The target is a RelE/ParE family toxin from a type II toxin-antitoxin system of the Terrabacteria group.

Target sequence: MNLKYKVTFSSEAEKNLRKIDRVTARRIFISLEELSNDPFNNPNTKKMKGKEGMIFRLRVGAYRIIYEVLNNELIIFVVRIGPRGDIYK

Starting nanobody, numbered sequentially along the chain: QVQLQESGGGLVQAGGSLRLSCAASGSVSIFYLAGWYRQAPGKEREFVAAIWLFGVTYYADSVKGRFTISRDNAKNTVYLQMNSLKPEDTAVYYCAVFLLRDSSSEYWGQGTQVTVSS

The two are predicted to dock like this:
């Protein structure tokens, strides 16, 4: 697998991932793989209002992934993963 | 169909090191989760370490700081570096993988024996 962007995880996102059931986690990783190949034209993403830089959310079912695009380094930095009701705190 | 082959086990003195490998072959897509489990005689199989796609790792408390899991996606291979080995690490070590595009099936190796002598 050759990914255009490298995906990395914050400590908080790693903790989030460990709590997520395997089936949901698989769906998240499928979506992250797709995102890593084209982070700017994915229909399940939105830029987050009121945030400086390139902060986005990726929708995967009832879950949201908050991530930053470090475009000069070709990195997608996953900040947080959680159900939609909890993710914006 | 996926076949998993563990290697790298053997006999080692306490305090020593071993590196286990688990190579996947066959109709292999990338795996989103891979891990190592172990089973000592007369005991239940227990979790040792796991690595997710993109490198997130998780360890059993008993091996934290001594074992390091890693993966090479180009080779469809998972590694377990085991340092500071203790007699209680003696077990058959199994790798397991979960394919990104086949979530209904998990695949297990046949196991490799690790024996740590005092």

All structures and effects on binding described here are computed, not measured.

## Trial 1: L100F

With L100F in the binder's CDR3, predicted affinity falls sharply. Leu100 rests against the target's Phe29 and Ile30, and its backbone hydrogen-bonds to Arg26. The variant cannot be placed reliably, so its contacts are unknown, but a rigid ring may suit this spot less well than leucine.

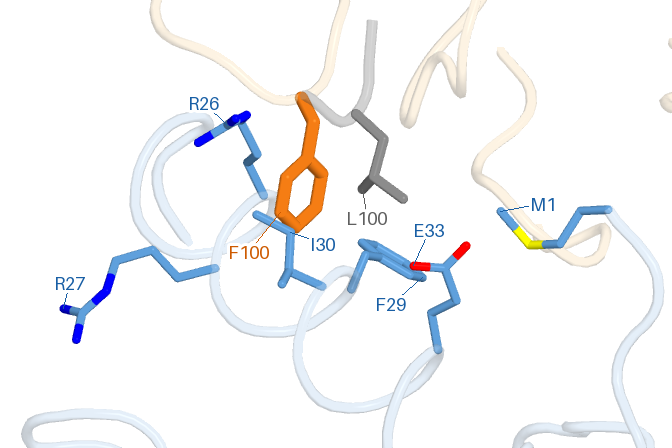
L100F laid onto the earlier pose near target Arg26, Phe29 and Ile30, with the old side chain gray, the new one orange and target residues blue. Only one of the repeated predictions is pictured each time, with dashes for its possible hydrogen bonds; the text follows the consensus of the predictions, so the two can differ.

## Trial 2: R101L

Predicted affinity drops steeply with R101L, also in CDR3. Arg101 forms a salt bridge with the target's Glu33, which leucine cannot make. No dependable binding mode emerges to show whether that loss is the cause.

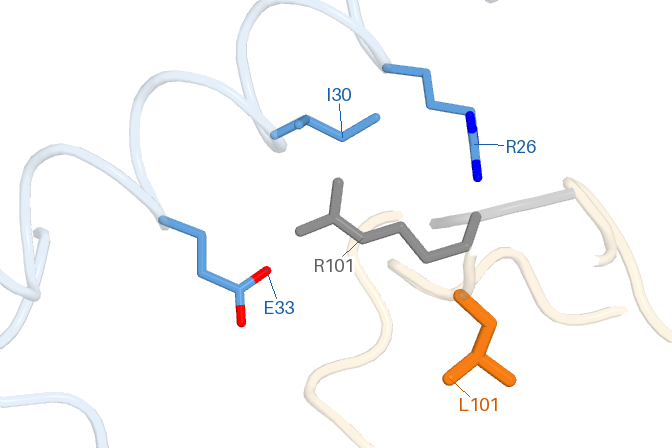
R101L with target Arg26, Ile30 and Glu33.

## Trial 3: Y32R

Y32R in CDR1 brings a large fall in predicted affinity. Tyr32 lies against the target's Arg22, Arg26 and Phe29. The variant's position is uncertain, but a positive charge beside two arginines is plausibly repelled.

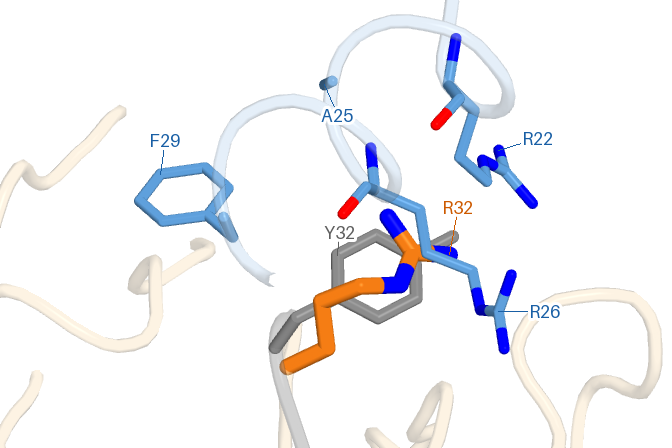
Y32R laid onto the earlier pose near target Arg22, Arg26 and Phe29.

## Trial 4: F54L

After F54L in CDR2, predicted affinity falls a long way. Phe54 spans the target's strand residues Val7 and Phe9 and its helical Phe29, Leu32 and Glu33. Leucine probably covers too little of this mostly hydrophobic patch, though the complex is too uncertain to show it.

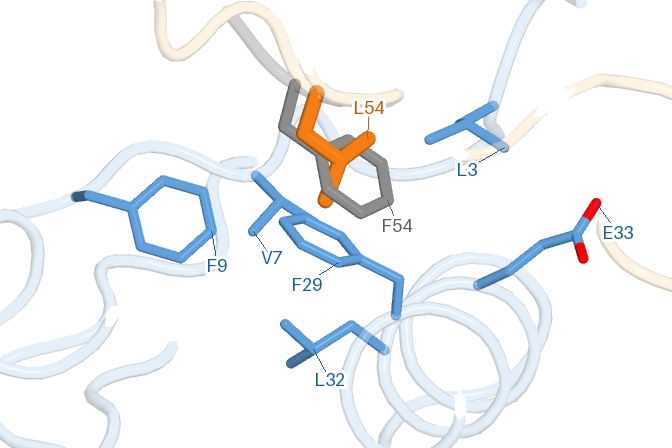
F54L with target Val7, Phe9, Phe29 and Leu32.

## Trial 5: Y32F

Y32F raises predicted affinity, and this variant becomes the current lead. The binder's ring stays against the target's Arg22 and Arg26 but leaves Phe29. These contacts do not explain the gain; one possibility is that a ring without a hydroxyl costs less to bury.

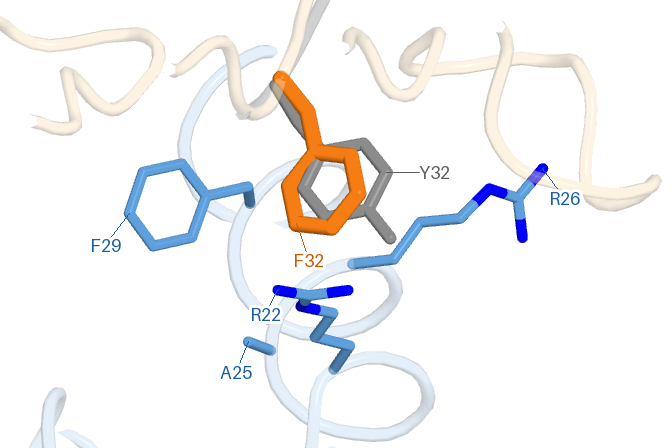
Y32F with target Arg22, Arg26 and Phe29.

## Trial 6: W52L, D102Y, S103E

Combining W52L in CDR2 with D102Y and S103E in CDR3 lowers predicted affinity greatly. Trp52 covers the target's Leu17, Ala25 and Phe29, while Asp102 and Ser103 only graze Arg26. Losing the large ring is a reasonable suspect, but with three changes and no trustworthy structure, the cause stays open.

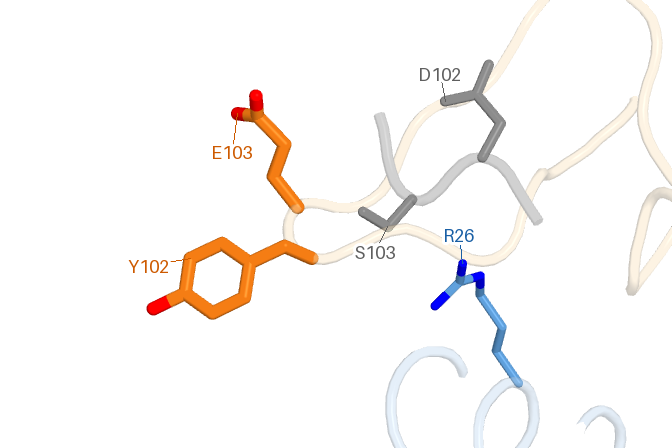
D102Y and S103E laid onto the earlier pose near target Arg26.

## Trial 7: L53H, F54I, V56F

Predicted affinity falls heavily when CDR2 takes L53H, F54I and V56F together. In the current lead, Leu53 meets the target's Phe29, Phe54 covers the patch beside it, and Val56 touches Phe9 and Glu14. The changes add polarity, remove a ring and add bulk, respectively. Any could disturb the fit, and the new contacts are unresolved.

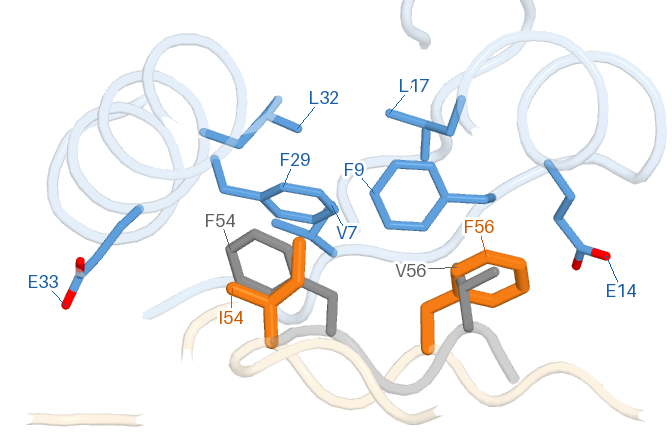
F54I and V56F with target Val7, Phe9, Glu14 and Phe29.

## Trial 8: F54G

F54G sends predicted affinity far down. Glycine leaves no side chain to bridge the target's Phe9 and Phe29, and it may also loosen the loop. The binder finds no convincing placement.

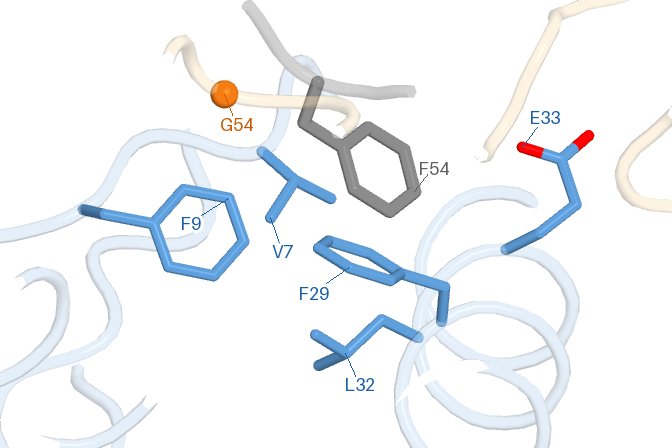
F54G with target Val7, Phe9, Phe29 and Leu32.

## Trial 9: V56H, Y58T, R101N

With V56H and Y58T in CDR2 and R101N in CDR3, predicted affinity falls markedly. Val56 contacts the target's Phe9 and Glu14, Tyr58 leans on Arg18 and hydrogen-bonds to the Glu14 backbone, and Arg101 pairs with Glu33. Histidine is more polar than valine, and the other two replacements shorten the reach. The complex is poorly defined, and no single change can be blamed.

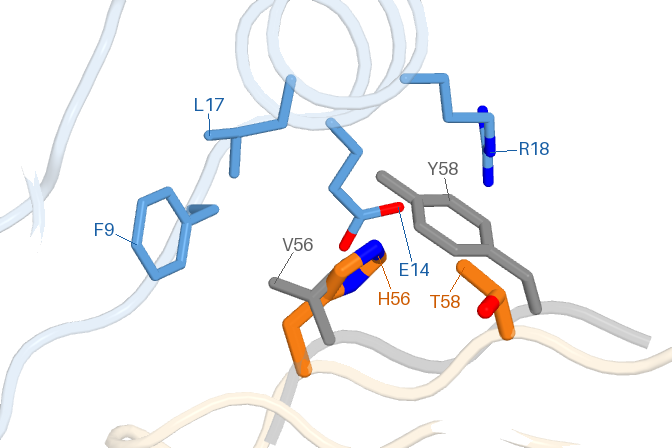
V56H and Y58T with target Phe9, Glu14 and Arg18.

## Trial 10: F54L

F54L, now on the lead carrying Phe32, again causes a steep fall in predicted affinity. Once more the binder cannot be located with confidence. The repeat strengthens the inference that the patch around the target's Phe9 and Phe29 prefers a broad aromatic ring.

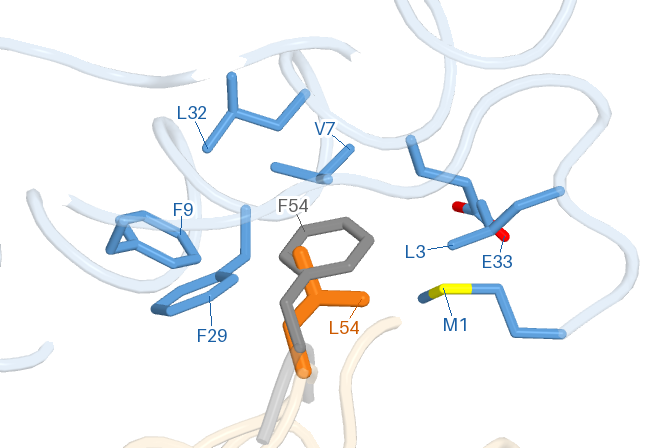
F54L with target Val7, Phe9, Phe29 and Leu32.

## Trial 11: L100V

Predicted affinity is much lower with L100V. In the current lead, Leu100 reaches the target's Phe29, Ile30 and Glu33. Valine is shorter and branches next to the backbone, so it may miss them or disturb the backbone hydrogen bond to Arg26. No reliable structure settles this.

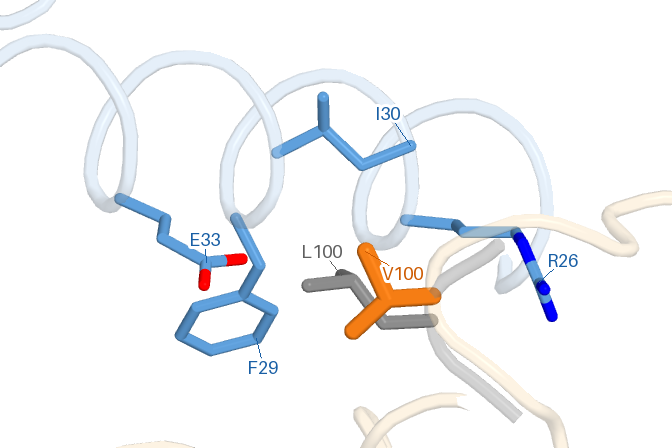
L100V with target Arg26, Phe29, Ile30 and Glu33.

## Trial 12: Y58N, R101Y, S103P

Y58N, R101Y and S103P together make predicted affinity rise, and all three enter the current lead. Asn58 gives up tyrosine's hydrogen bond to the target's Glu14 backbone for one to Arg18, which also gains a bond from the backbone of binder Thr57. Tyr101 trades the Glu33 salt bridge for contact with Ile30. Pro103, like serine, only brushes Arg26, though it may stiffen CDR3. Elsewhere, binder Phe32 leaves Arg22 and Phe54 leaves Glu33.

No change can be credited alone, but the salt bridge is dispensable in this combination. Arginine and tyrosine may both offer a reach at position 101 that leucine lacks.

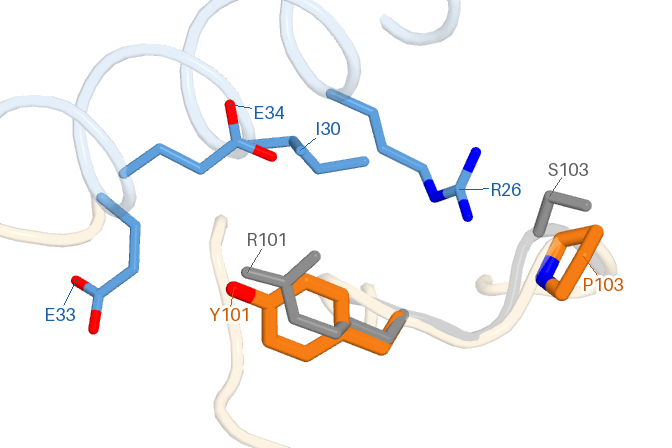
R101Y and S103P with target Arg26, Ile30 and Glu33.

## Trial 13: L100F

On the new lead, L100F again makes predicted affinity fall sharply. Phe100 keeps leucine's contacts with the target's Phe29, Ile30 and Glu33, along with the backbone bond to Arg26. However, binder Phe32 loses Ala25 and Phe29, and Asn58 loses its hydrogen bond to Arg18. The larger side chain seems to be accommodated at the expense of the other loops.

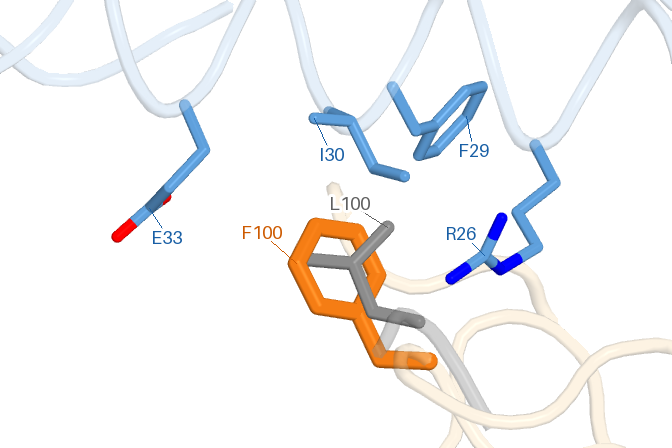
L100F with target Arg26, Phe29, Ile30 and Glu33.

## Trial 14: V56Y

V56Y lowers predicted affinity. Tyr56 keeps the target's Glu14 and hydrogen-bonds to Arg18, but gives up valine's contacts with Phe9 and Leu17. Binder Thr57 and Asn58 lose their bonds to Arg18, and Trp52 loses Ala25, although Phe54 regains Glu33. A compact hydrophobic side chain appears to serve better here than one that competes with its neighbors for Arg18.

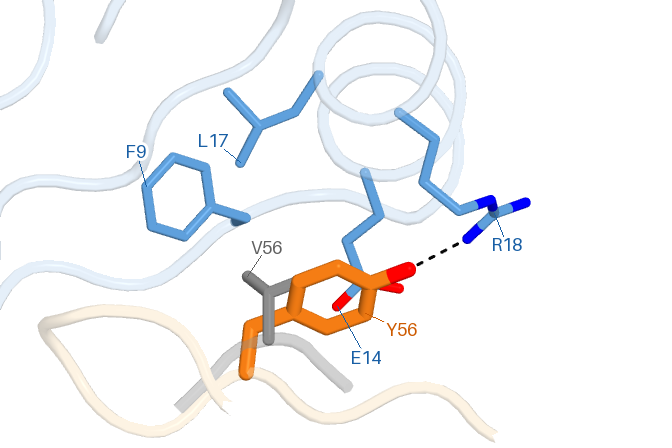
V56Y with target Phe9, Glu14, Leu17 and Arg18.

## Trial 15: F32Y

Restoring tyrosine with F32Y makes predicted affinity fall. Phe32 now lies against the target's Ala25, Arg26 and Phe29. Tyr32 loses Ala25 but touches Arg22 and hydrogen-bonds to its backbone, while binder Glu106 regains the salt bridge to Arg22 seen in the starting design. The added contacts do not explain the fall, but phenylalanine is now preferred in two backgrounds.

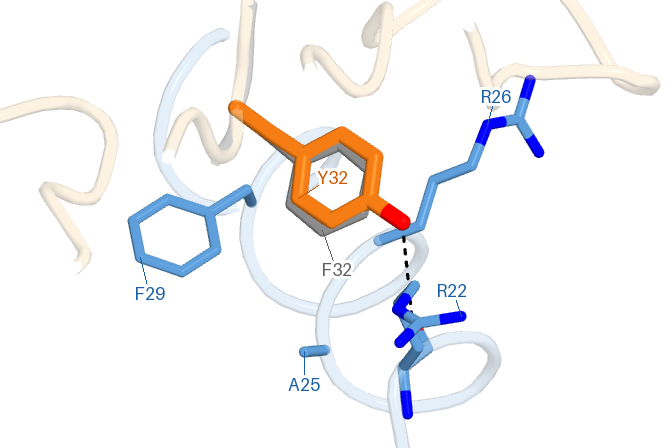
F32Y with target Arg22, Ala25, Arg26 and Phe29.

## Trial 16: L53V, F54M, Y101D

A large drop in predicted affinity follows L53V, F54M and Y101D. The changes shorten Leu53 at the target's Phe29, replace the Phe54 ring with a flexible chain, and swap Tyr101, which touches Ile30, for an acid that Glu33 might repel. The binding mode is unclear and the effects cannot be separated, though the result matches the earlier replacements of Phe54.

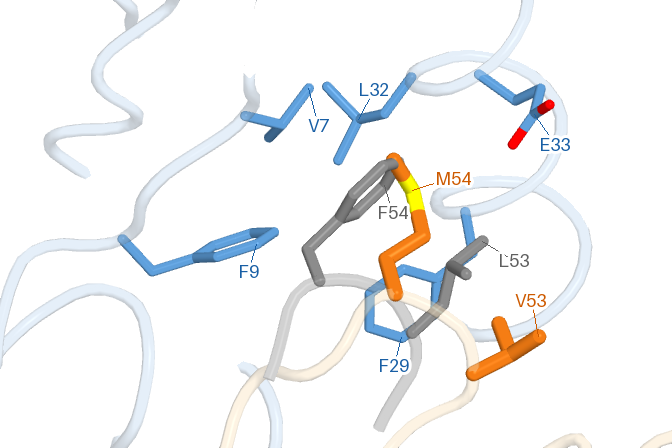
F54M and L53V with target Val7, Phe9, Phe29 and Leu32.

## Trial 17: W52Y

Predicted affinity rises with W52Y, which joins the current lead. Tyr52 keeps tryptophan's contacts with the target's Leu17 and Phe29 but no longer reaches Ala25. Binder Glu106 recovers its salt bridge to Arg22, while Asn58 loses its hydrogen bond to Arg18. The smaller ring may let the loops settle better. The salt bridge alone is an incomplete explanation, since it also returned with F32Y.

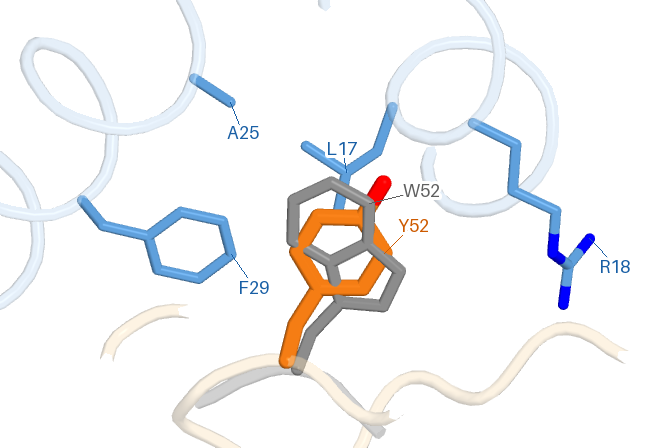
W52Y with target Leu17, Arg18, Ala25 and Phe29.

## The final design

The best design overall carries Y32F, W52Y, Y58N, R101Y and S103P. Its predicted affinity is far above that of the starting nanobody, and its modelled interface is moderately confident.

Final sequence: QVQLQESGGGLVQAGGSLRLSCAASGSVSIFFLAGWYRQAPGKEREFVAAIYLFGVTNYADSVKGRFTISRDNAKNTVYLQMNSLKPEDTAVYYCAVFLLYDPSSEYWGQGTQVTVSS

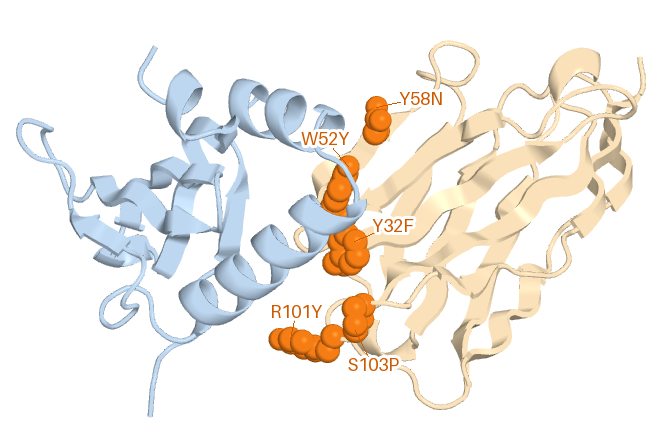
The final complex, with the target pale blue, the binder pale orange and side chains that differ from the start as orange spheres.

## What the predictions favor

The predictions favor hydrophobic side chains gathered around the target's Phe29, which binder positions 32, 52, 53, 54 and 100 all touch. Phenylalanine is preferred at 54, where it also covers Val7, Phe9 and Leu32, and at 32, beside Ala25 and Arg26. Position 100 favors leucine over both a larger and a smaller substitute. Tyrosine improves on tryptophan at 52, and compact Val56 suits the target's Phe9 and Leu17. Leu53 was never changed alone.

Around this core, the target's Arg18 and Arg26 hydrogen-bond to the binder backbone at Thr57 and Leu100. Its Arg22 meets binder Leu33 and Phe98 and pairs with Glu106. Asn58, Tyr101 and Pro103, against the target's Arg18, Ile30 and Arg26 respectively, are supported only as a set.

The predictions argue against removing the ring at 54, placing arginine at 32 or leucine at 101, and putting tyrosine at 56. They also discourage adding a hydrogen bond at the cost of hydrophobic contact, a trade that accompanied lower predicted affinity at both 32 and 56.